# Mutating a minibinder against a DUF4189 domain-containing protein

The target is a DUF4189 domain-containing protein from Hyphomicrobiales.

Target sequence: MGKAMARFGLKRFLFVLGFMVALGSASAQAQGQFGALSLSPEGAWGYSASFATIDIAQDRAVEECRKYGKGCQIVRVFQNVCVAVARNEDSKNVIVNWVSGYNAAERTRRALANCRNDGGTDCRILKEFCTGDAR

Starting binder: ENSFEFSLNGGVDVRYSLGDRVYEVLFKVKNRESAEELLRELKEVIEEFEGEERASEEISRRFTEIYRRFR

Co-folded model of the target and the binder:
Amino acid sequence: MGKAMARFGLKRFLFVLGFMVALGSASAQAQGQFGALSLSPEGAWGYSASFATIDIAQDRAVEECRKYGKGCQIVRVFQNVCVAVARNEDSKNVIVNWVSGYNAAERTRRALANCRNDGGTDCRILKEFCTGDAR
Amino acid sequence: ENSFEFSLNGGVDVRYSLGDRVYEVLFKVKNRESAEELLRELKEVIEEFEGEERASEEISRRFTEIYRRFR
């Protein structure tokens, strides 16, 4: 429950050093196949796309999400897939959905439909992204 | 706790834990036959490192090697 946040809340300088070992730089072109999506209950979000390890992909997505909200959690890690994220426009009842796979038109259509089916009004696509070399 | 699912429209989805951290990773697949074989290989890696908190980097490497054979 809250233990993971408390344990992780310590600033592990070793964690930063491990990232600086540059596993991500080796994956700058076609090597990094992992990305991730993070969301918060308030509708903040962040993503990552081209990292060699799952942990770094997750941490980057959370870091980006935390710039805009609290309670960011990983929704999913993706290897070589494309994702569409949809959200409603109501700030008081935030609904966010995501869809991966399919072709781009179908992915977008399904993400919007899921947002509406969950009760969202005026749903729109927040972001479309691909991980690795997916297109 | 661990789960392994096929999704022809969304790929192969694997869920596993290392220590108190939970991972859910989705892979693109071409068809059901490839999905079943990919899932089997991913499951073997996850089971090999079950309970090893420091295995995440090696699992990532193994997943990448496996997936390259299936894309």
């Amino acid at each position: 429950m809250g233990k993971a946040m408390a344990r992780f809340g310590l600033k592990r300088f070793l964690f930063v050093l491990g990232f600086m070992v540059a596993l991500g730089s080796a994956s700058a072109q076609a090597q990094g196949q992992f990305g991730a999506l993070s969301l918060s209950p308030e509708g903040a979000w962040g993503y990552s796309a081209s990292f060699a390890t799952i942990d770094i992909a997750q941490d980057r997505a959370v870091e980006e999400c935390r710039k805009y909200g609290k309670g960011c959690q990983i929704v999913r890690v993706f290897q070589n897939v494309c994702v569409a994220v949809a959200r409603n426009e109501d700030s008081k009842n935030v609904i966010v959905n995501w869809v991966s796979g399919y072709n781009a038109a179908e992915r977008t259509r399904r993400a919007l439909a899921n947002c509406r089916n969950d009760g969202g009004t005026d749903c729109r696509i927040l972001k479309e992204f691909c991980t690795g070399d997916a297109r | 706790e661990n789960s392994f699912e096929f999704s022809l429209n969304g790929g192969v989805d694997v869920r596993y834990s290392l220590g108190d951290r939970v991972y859910e990773v989705l892979f693109k697949v071409k068809n059901r036959e490839s999905a079943e074989e990919l899932l089997r290989e991913l499951k073997e890696v996850i089971e090999e490192f079950e309970g090893e908190e420091r295995a995440s980097e090696e699992i990532s490497r193994r997943f990448t090697e496996i997936y390259r054979r299936f894309r």

All structures and outcomes here are computational predictions, and none has been checked at the bench.

## The second helix and an early loop

The first variant, Glu57→Lys, is strongly disfavored by the calculation compared with the starting design. Glu57, in the binder's second helix, only grazes target Thr53, yet with lysine there is no reliable docked model. So light a contact doesn't explain the result; the charge reversal may disturb the binder itself.

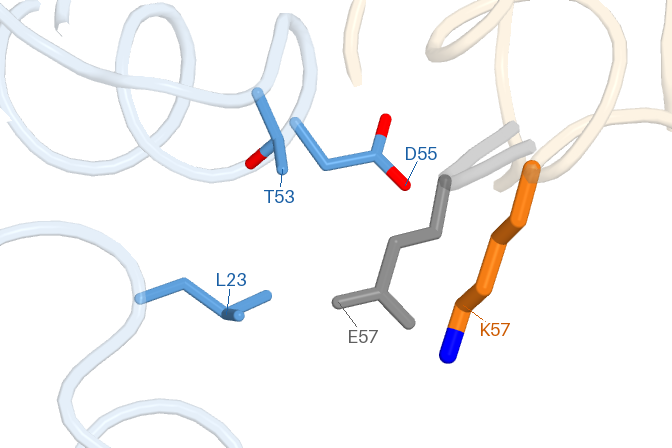
Glu57→Lys overlaid on the earlier pose near target Leu23, Thr53 and Asp55, with the old side chain gray, the new one orange and target residues blue. Throughout, dashed lines are the polar contacts of just the one model drawn; the description keeps to bonds found in a majority of the models.

Phe63→Tyr, in the same helix, underperforms badly in silico. The phenylalanine rests against target Ile54, while the tyrosine variant cannot be placed with confidence. The only addition is a hydroxyl, which suggests a snug, greasy site with little tolerance for polar groups.

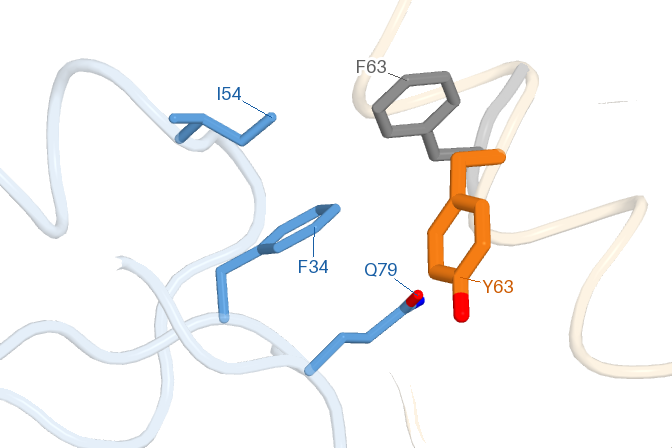
Phe63→Tyr overlaid on the earlier pose, with target Phe34, Ile54 and Gln79.

Asn9→Lys together with Thr64→Ser is disfavored by the calculation. Asn9, in a binder loop, lies against target Tyr102 and shares a backbone hydrogen bond with it; lysine keeps no consistent contact. On the helix, Ser64 brushes target Gln33, Phe34 and Gln79 as threonine did, but misses Ala52. Binder Tyr67 also loses its hydrogen bond to target Asn80. Either mutation could be responsible, and the starting design remains the current lead.

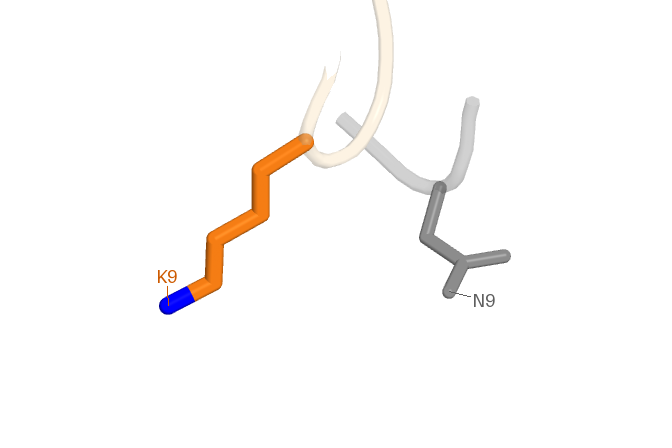
Asn9→Lys with the old binder overlaid on the new pose and no target residue near enough to draw.

## The third strand

Val22→Ser outperforms the starting design in silico and becomes the current lead. Valine at this spot on the binder's third strand has no lasting target contact, and serine just skims target Gln58. Meanwhile binder Arg15 comes near target Arg76, a like-charge pairing that would hardly help. The contacts offer no clear explanation, though a small, neutral polar residue may suit this peripheral position.

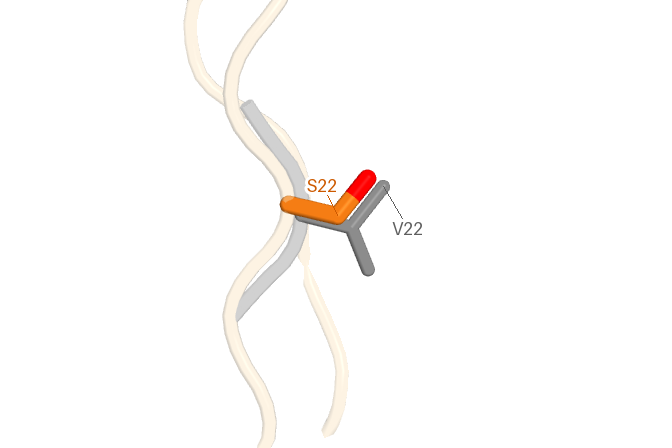
Val22→Ser, with no target residue close enough to show.

Combining Val25→Phe with Lys28→Ser falls far short of the current lead in silico. Val25 sits against target Val77, while Lys28, in the following loop, lightly touches target Gln79, Asn80 and Val81. The variant yields no dependable pose. This binder strand pairs with a target strand through backbone hydrogen bonds, so a bulky ring might force them apart, but the lysine's loss could matter too.

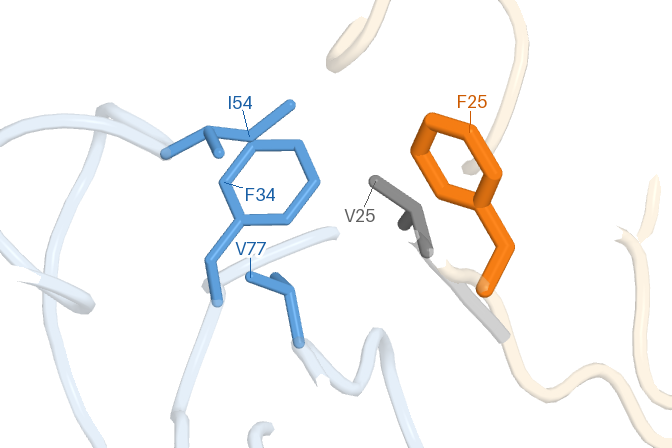
Val25→Phe overlaid on the earlier pose, with target Phe34, Ile54 and Val77.

With Leu26→Tyr, the design is favored by the calculation and takes over as the current lead. Leucine lies against target Arg76 and Phe78, with backbone hydrogen bonds to Val77 and Gln79. Tyrosine keeps all of this and extends to Val81, Trp98 and Ser100. The broader ring probably covers this largely hydrophobic patch more completely.

Other contacts shift with it. Binder Asn9 moves from target Tyr102 to Trp98, and binder Lys28 settles against target Gly101. Binder Asp13 stops packing against target Arg76 but keeps its salt bridge, and binder Arg21 gives up a hydrogen bond to target Gln58.

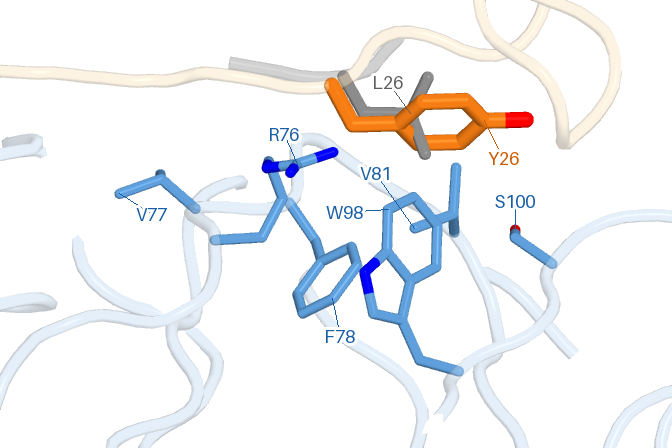
Leu26→Tyr with target Arg76, Val77, Phe78, Val81, Trp98 and Ser100.

## Charged contacts along the binder's sheet

The calculation heavily disfavors Arg21→His. Arg21, on the third strand, forms salt bridges with Asp55 and Asp59 on the target's helix, whereas histidine holds no regular contact. Being shorter and mostly uncharged at neutral pH, it is presumably a poor partner for this acidic patch.

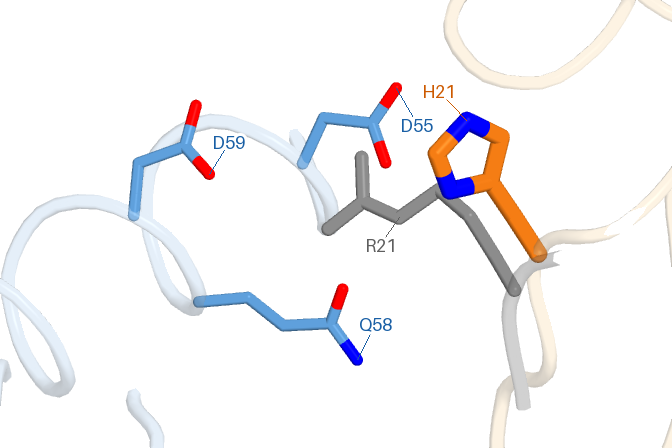
Arg21→His with target Asp55, Gln58 and Asp59.

Glu24→Asp paired with Phe49→Lys outperforms the current lead in silico, and both mutations are carried forward. On the third strand, Asp24 does what glutamate did: it lies against target Arg76, forms a salt bridge with it and hydrogen bonds to Val77 through the backbone. Position 49, in the binder's first helix, stays off the interface with either residue. A shorter acid might hold the bridge more rigidly, or lysine might suit the binder's surface, but the contacts are unchanged and neither mutation can claim the gain.

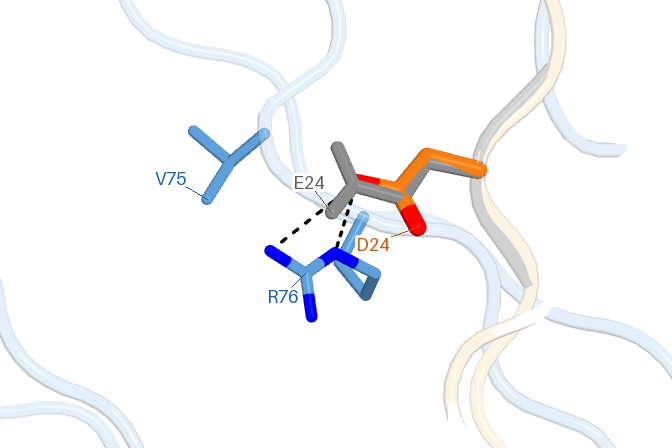
Glu24→Asp with target Val75 and Arg76.

Asp13→Ser underperforms in silico. From the binder's second strand, Asp13 makes its own salt bridge to target Arg76, which serine only brushes. Binder Asn9 and Tyr26 also lose contact with target Trp98. The charge pair may help position this whole side of the binder.

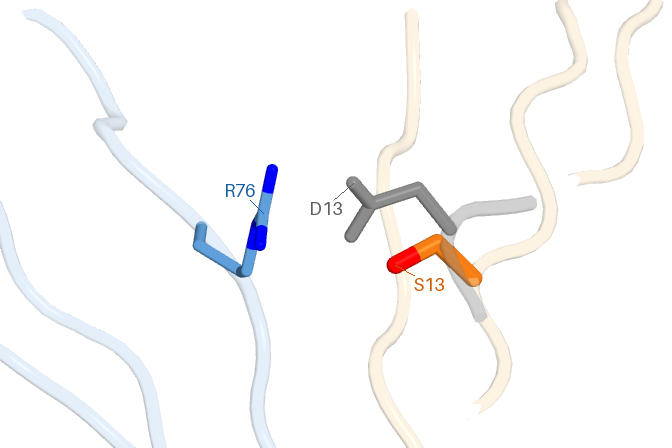
Asp13→Ser with target Arg76.

Arg21→Lys is disfavored by a wide margin. Although the positive charge is kept, the salt bridges to target Asp55 and Asp59 vanish and lysine finds no stable partner. The binder's second helix changes contacts too: Phe63 leaves target Ile54 and gains a backbone hydrogen bond to Gln79, Thr64 meets target Gln33, and Tyr67 hydrogen bonds to target Asn80. Taken with the histidine result, this suggests the site needs arginine's reach and its broad guanidinium group, which can engage neighboring carboxylates together.

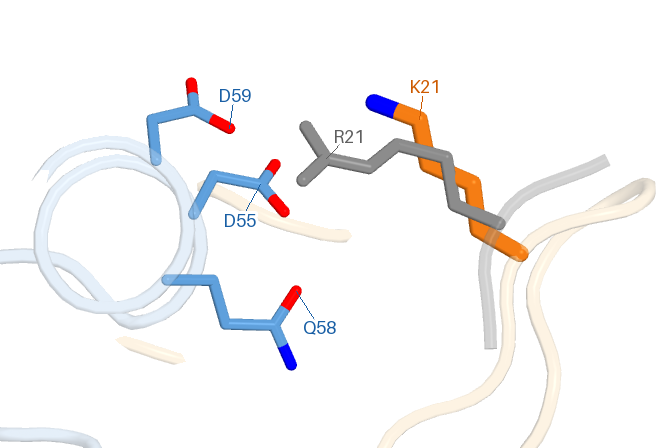
Arg21→Lys with target Asp55, Gln58 and Asp59.

## Packing positions and their surroundings

Tyr26→Arg underperforms severely in silico. Tyrosine spreads across target Arg76, Phe78, Val81, Trp98 and Ser100, while the arginine variant has no trustworthy docked structure. A flexible cation is probably a poor match for a mostly nonpolar surface that already borders a positive charge.

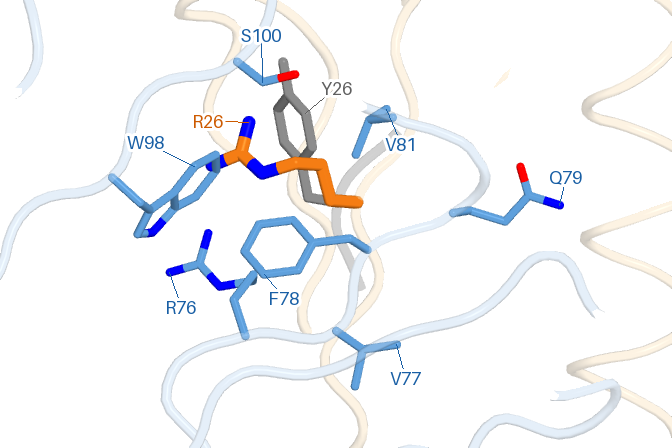
Tyr26→Arg overlaid on the earlier pose, with target Arg76, Val77, Phe78, Gln79, Val81, Trp98 and Ser100.

Ser60→Ile is sharply disfavored by the calculation. Ser60, on the binder's second helix, nestles against target Phe34 and Thr53 and hydrogen bonds to the backbone of Ile54. With isoleucine, the docking becomes uncertain. Its side chain cannot make that bond and is likely too large for the gap.

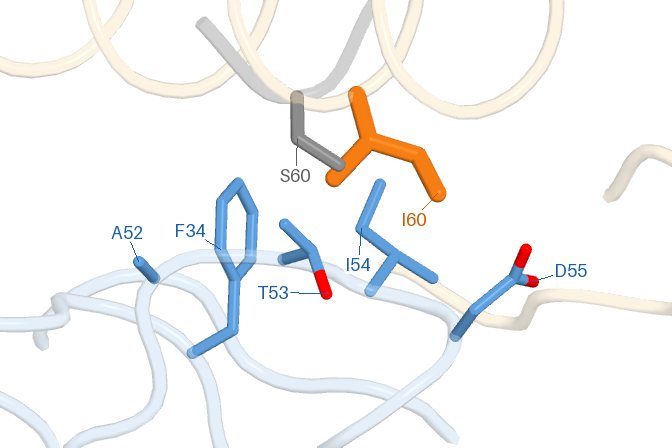
Ser60→Ile overlaid on the earlier pose, with target Phe34, Ala52, Thr53, Ile54 and Asp55.

When Asp13→Ser is combined with Ala55→Pro, the variant greatly underperforms the current lead in silico. Ser13 now hydrogen bonds to target Arg76 in place of the salt bridge, and binder Asn9 and Tyr26 again lose target Trp98. New contacts, from binder Asn9 to target Tyr102, Arg21 to target Gln58 and Val25 to target Ile54, do not compensate. Binder position 55 has no steady target contact either way. Since Asp13→Ser alone costs less, the proline probably adds to the damage, perhaps by distorting the second helix.

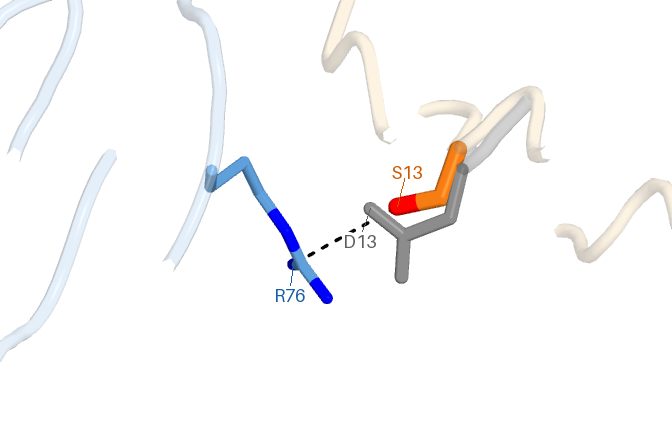
Asp13→Ser with target Arg76, in the variant that also carries Ala55→Pro.

Phe63→Arg is also strongly disfavored by the calculation. It removes the nonpolar ring that leans on target Ile54, and no convincing pose emerges. Like the tyrosine result, this points to a site that rejects polar groups.

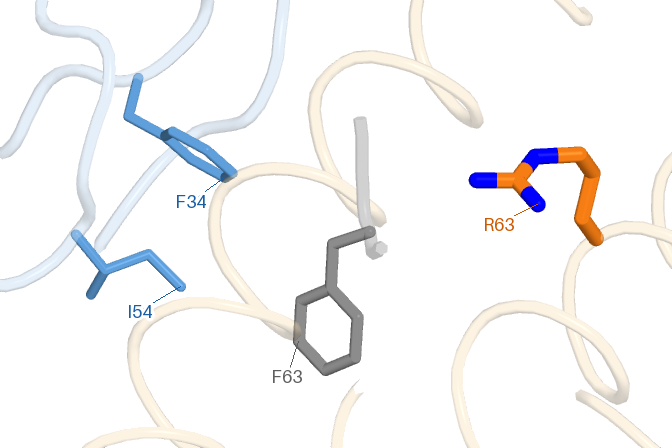
Phe63→Arg overlaid on the earlier pose, with target Phe34 and Ile54.

In silico, Tyr26→His underperforms the current lead. Histidine retains the backbone hydrogen bonds and still lies against target Arg76, Phe78, Val81 and Trp98, while trading packing on Ser100 for a hydrogen bond to it. The smaller, more polar ring presumably buries less hydrophobic surface. Across leucine, arginine, histidine and tyrosine, the large, neutral aromatic fares best.

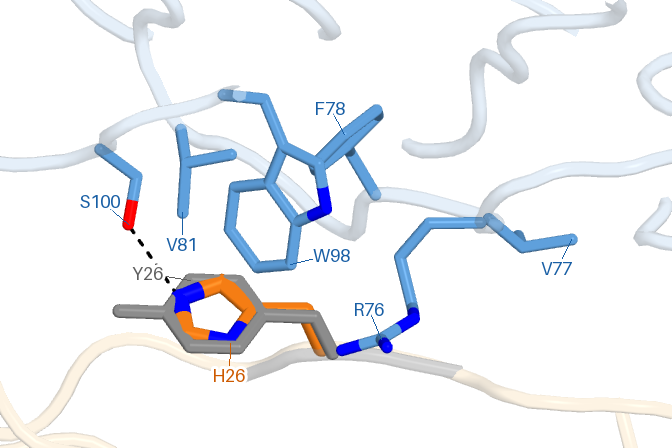
Tyr26→His with target Arg76, Val77, Phe78, Val81, Trp98 and Ser100.

Asn9→Pro with Ser60→Glu is heavily disfavored by the calculation. In the current lead, Asn9 touches target Trp98 and Ser60 fits tightly by target Phe34, Thr53 and Ile54; the variant cannot be docked with confidence. Glutamate could crowd that site, as isoleucine seems to, and would bring a negative charge near target Asp55. Proline could also reshape the binder loop, so the cause remains open.

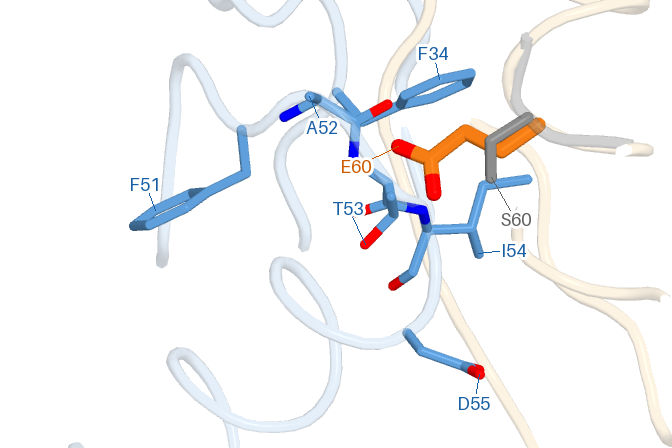
Ser60→Glu overlaid on the earlier pose, with target Phe34, Phe51, Ala52, Thr53, Ile54 and Asp55.

Ser22→Asp underperforms by a large margin in silico. Both residues merely skim target Gln58. Elsewhere, binder Asn9 and Tyr26 lose target Trp98, while Asn9 returns to target Tyr102 and binder Arg21 and Tyr67 hydrogen bond to target Gln58 and Asn80, respectively. The local contact explains little, but an extra negative charge near the target's acidic helix may unsettle the fit.

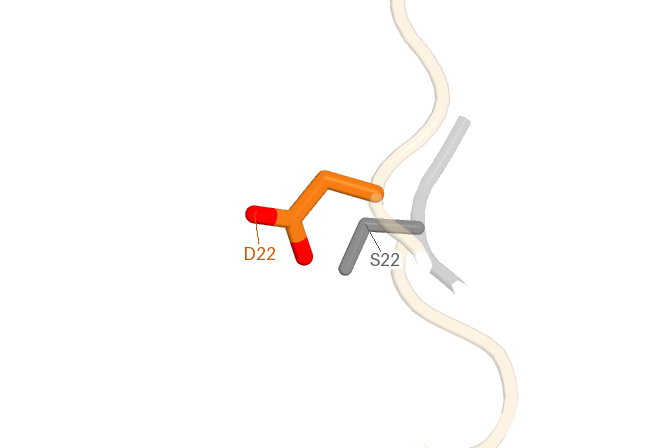
Ser22→Asp, with no target residue within drawing range.

## What this target wants from a binder

The best design carries Val22→Ser, Glu24→Asp, Leu26→Tyr and Phe49→Lys. It far outperforms the starting design in silico, and its interface is predicted with confidence.

Final binder: ENSFEFSLNGGVDVRYSLGDRSYDVYFKVKNRESAEELLRELKEVIEEKEGEERASEEISRRFTEIYRRFR

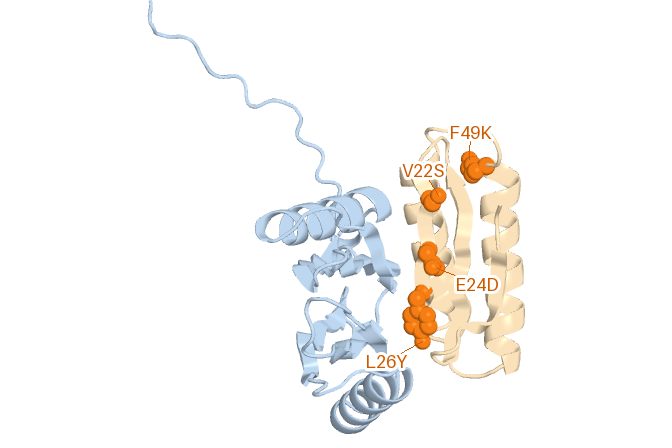
The whole final complex, with the target pale blue, the binder pale orange and side chains that differ from the start as orange spheres.

The predictions favor a binder strand that pairs with target Val77 and Gln79 through the backbone of residues 24 and 26. Valine at 25 rests on target Val77, and tyrosine at 26 covers the patch around Phe78, Val81 and Trp98. Several disfavored variants lose the Trp98 contact, so it is worth watching.

They also favor complementary charges on either side: arginine specifically at 21 for target Asp55 and Asp59, and acids at 13 and 24 for target Arg76. Binder position 22 does best with small, neutral serine. On the second helix, the preferred residues are a small hydrogen bond donor at 60, a nonpolar phenylalanine at 63 against target Ile54, and glutamate over lysine at 57. Binder Tyr23 and Ser56 hydrogen bond to target Asp55, and Arg71 pairs with target Asp133, but these positions are untested.

The calculations argue against bulk at 60, polar groups at 63, arginine or histidine at 26, an acid at 22 and, more tentatively, proline in the second helix. Even conservative swaps such as Arg21→Lys and Phe63→Tyr carry a large predicted cost.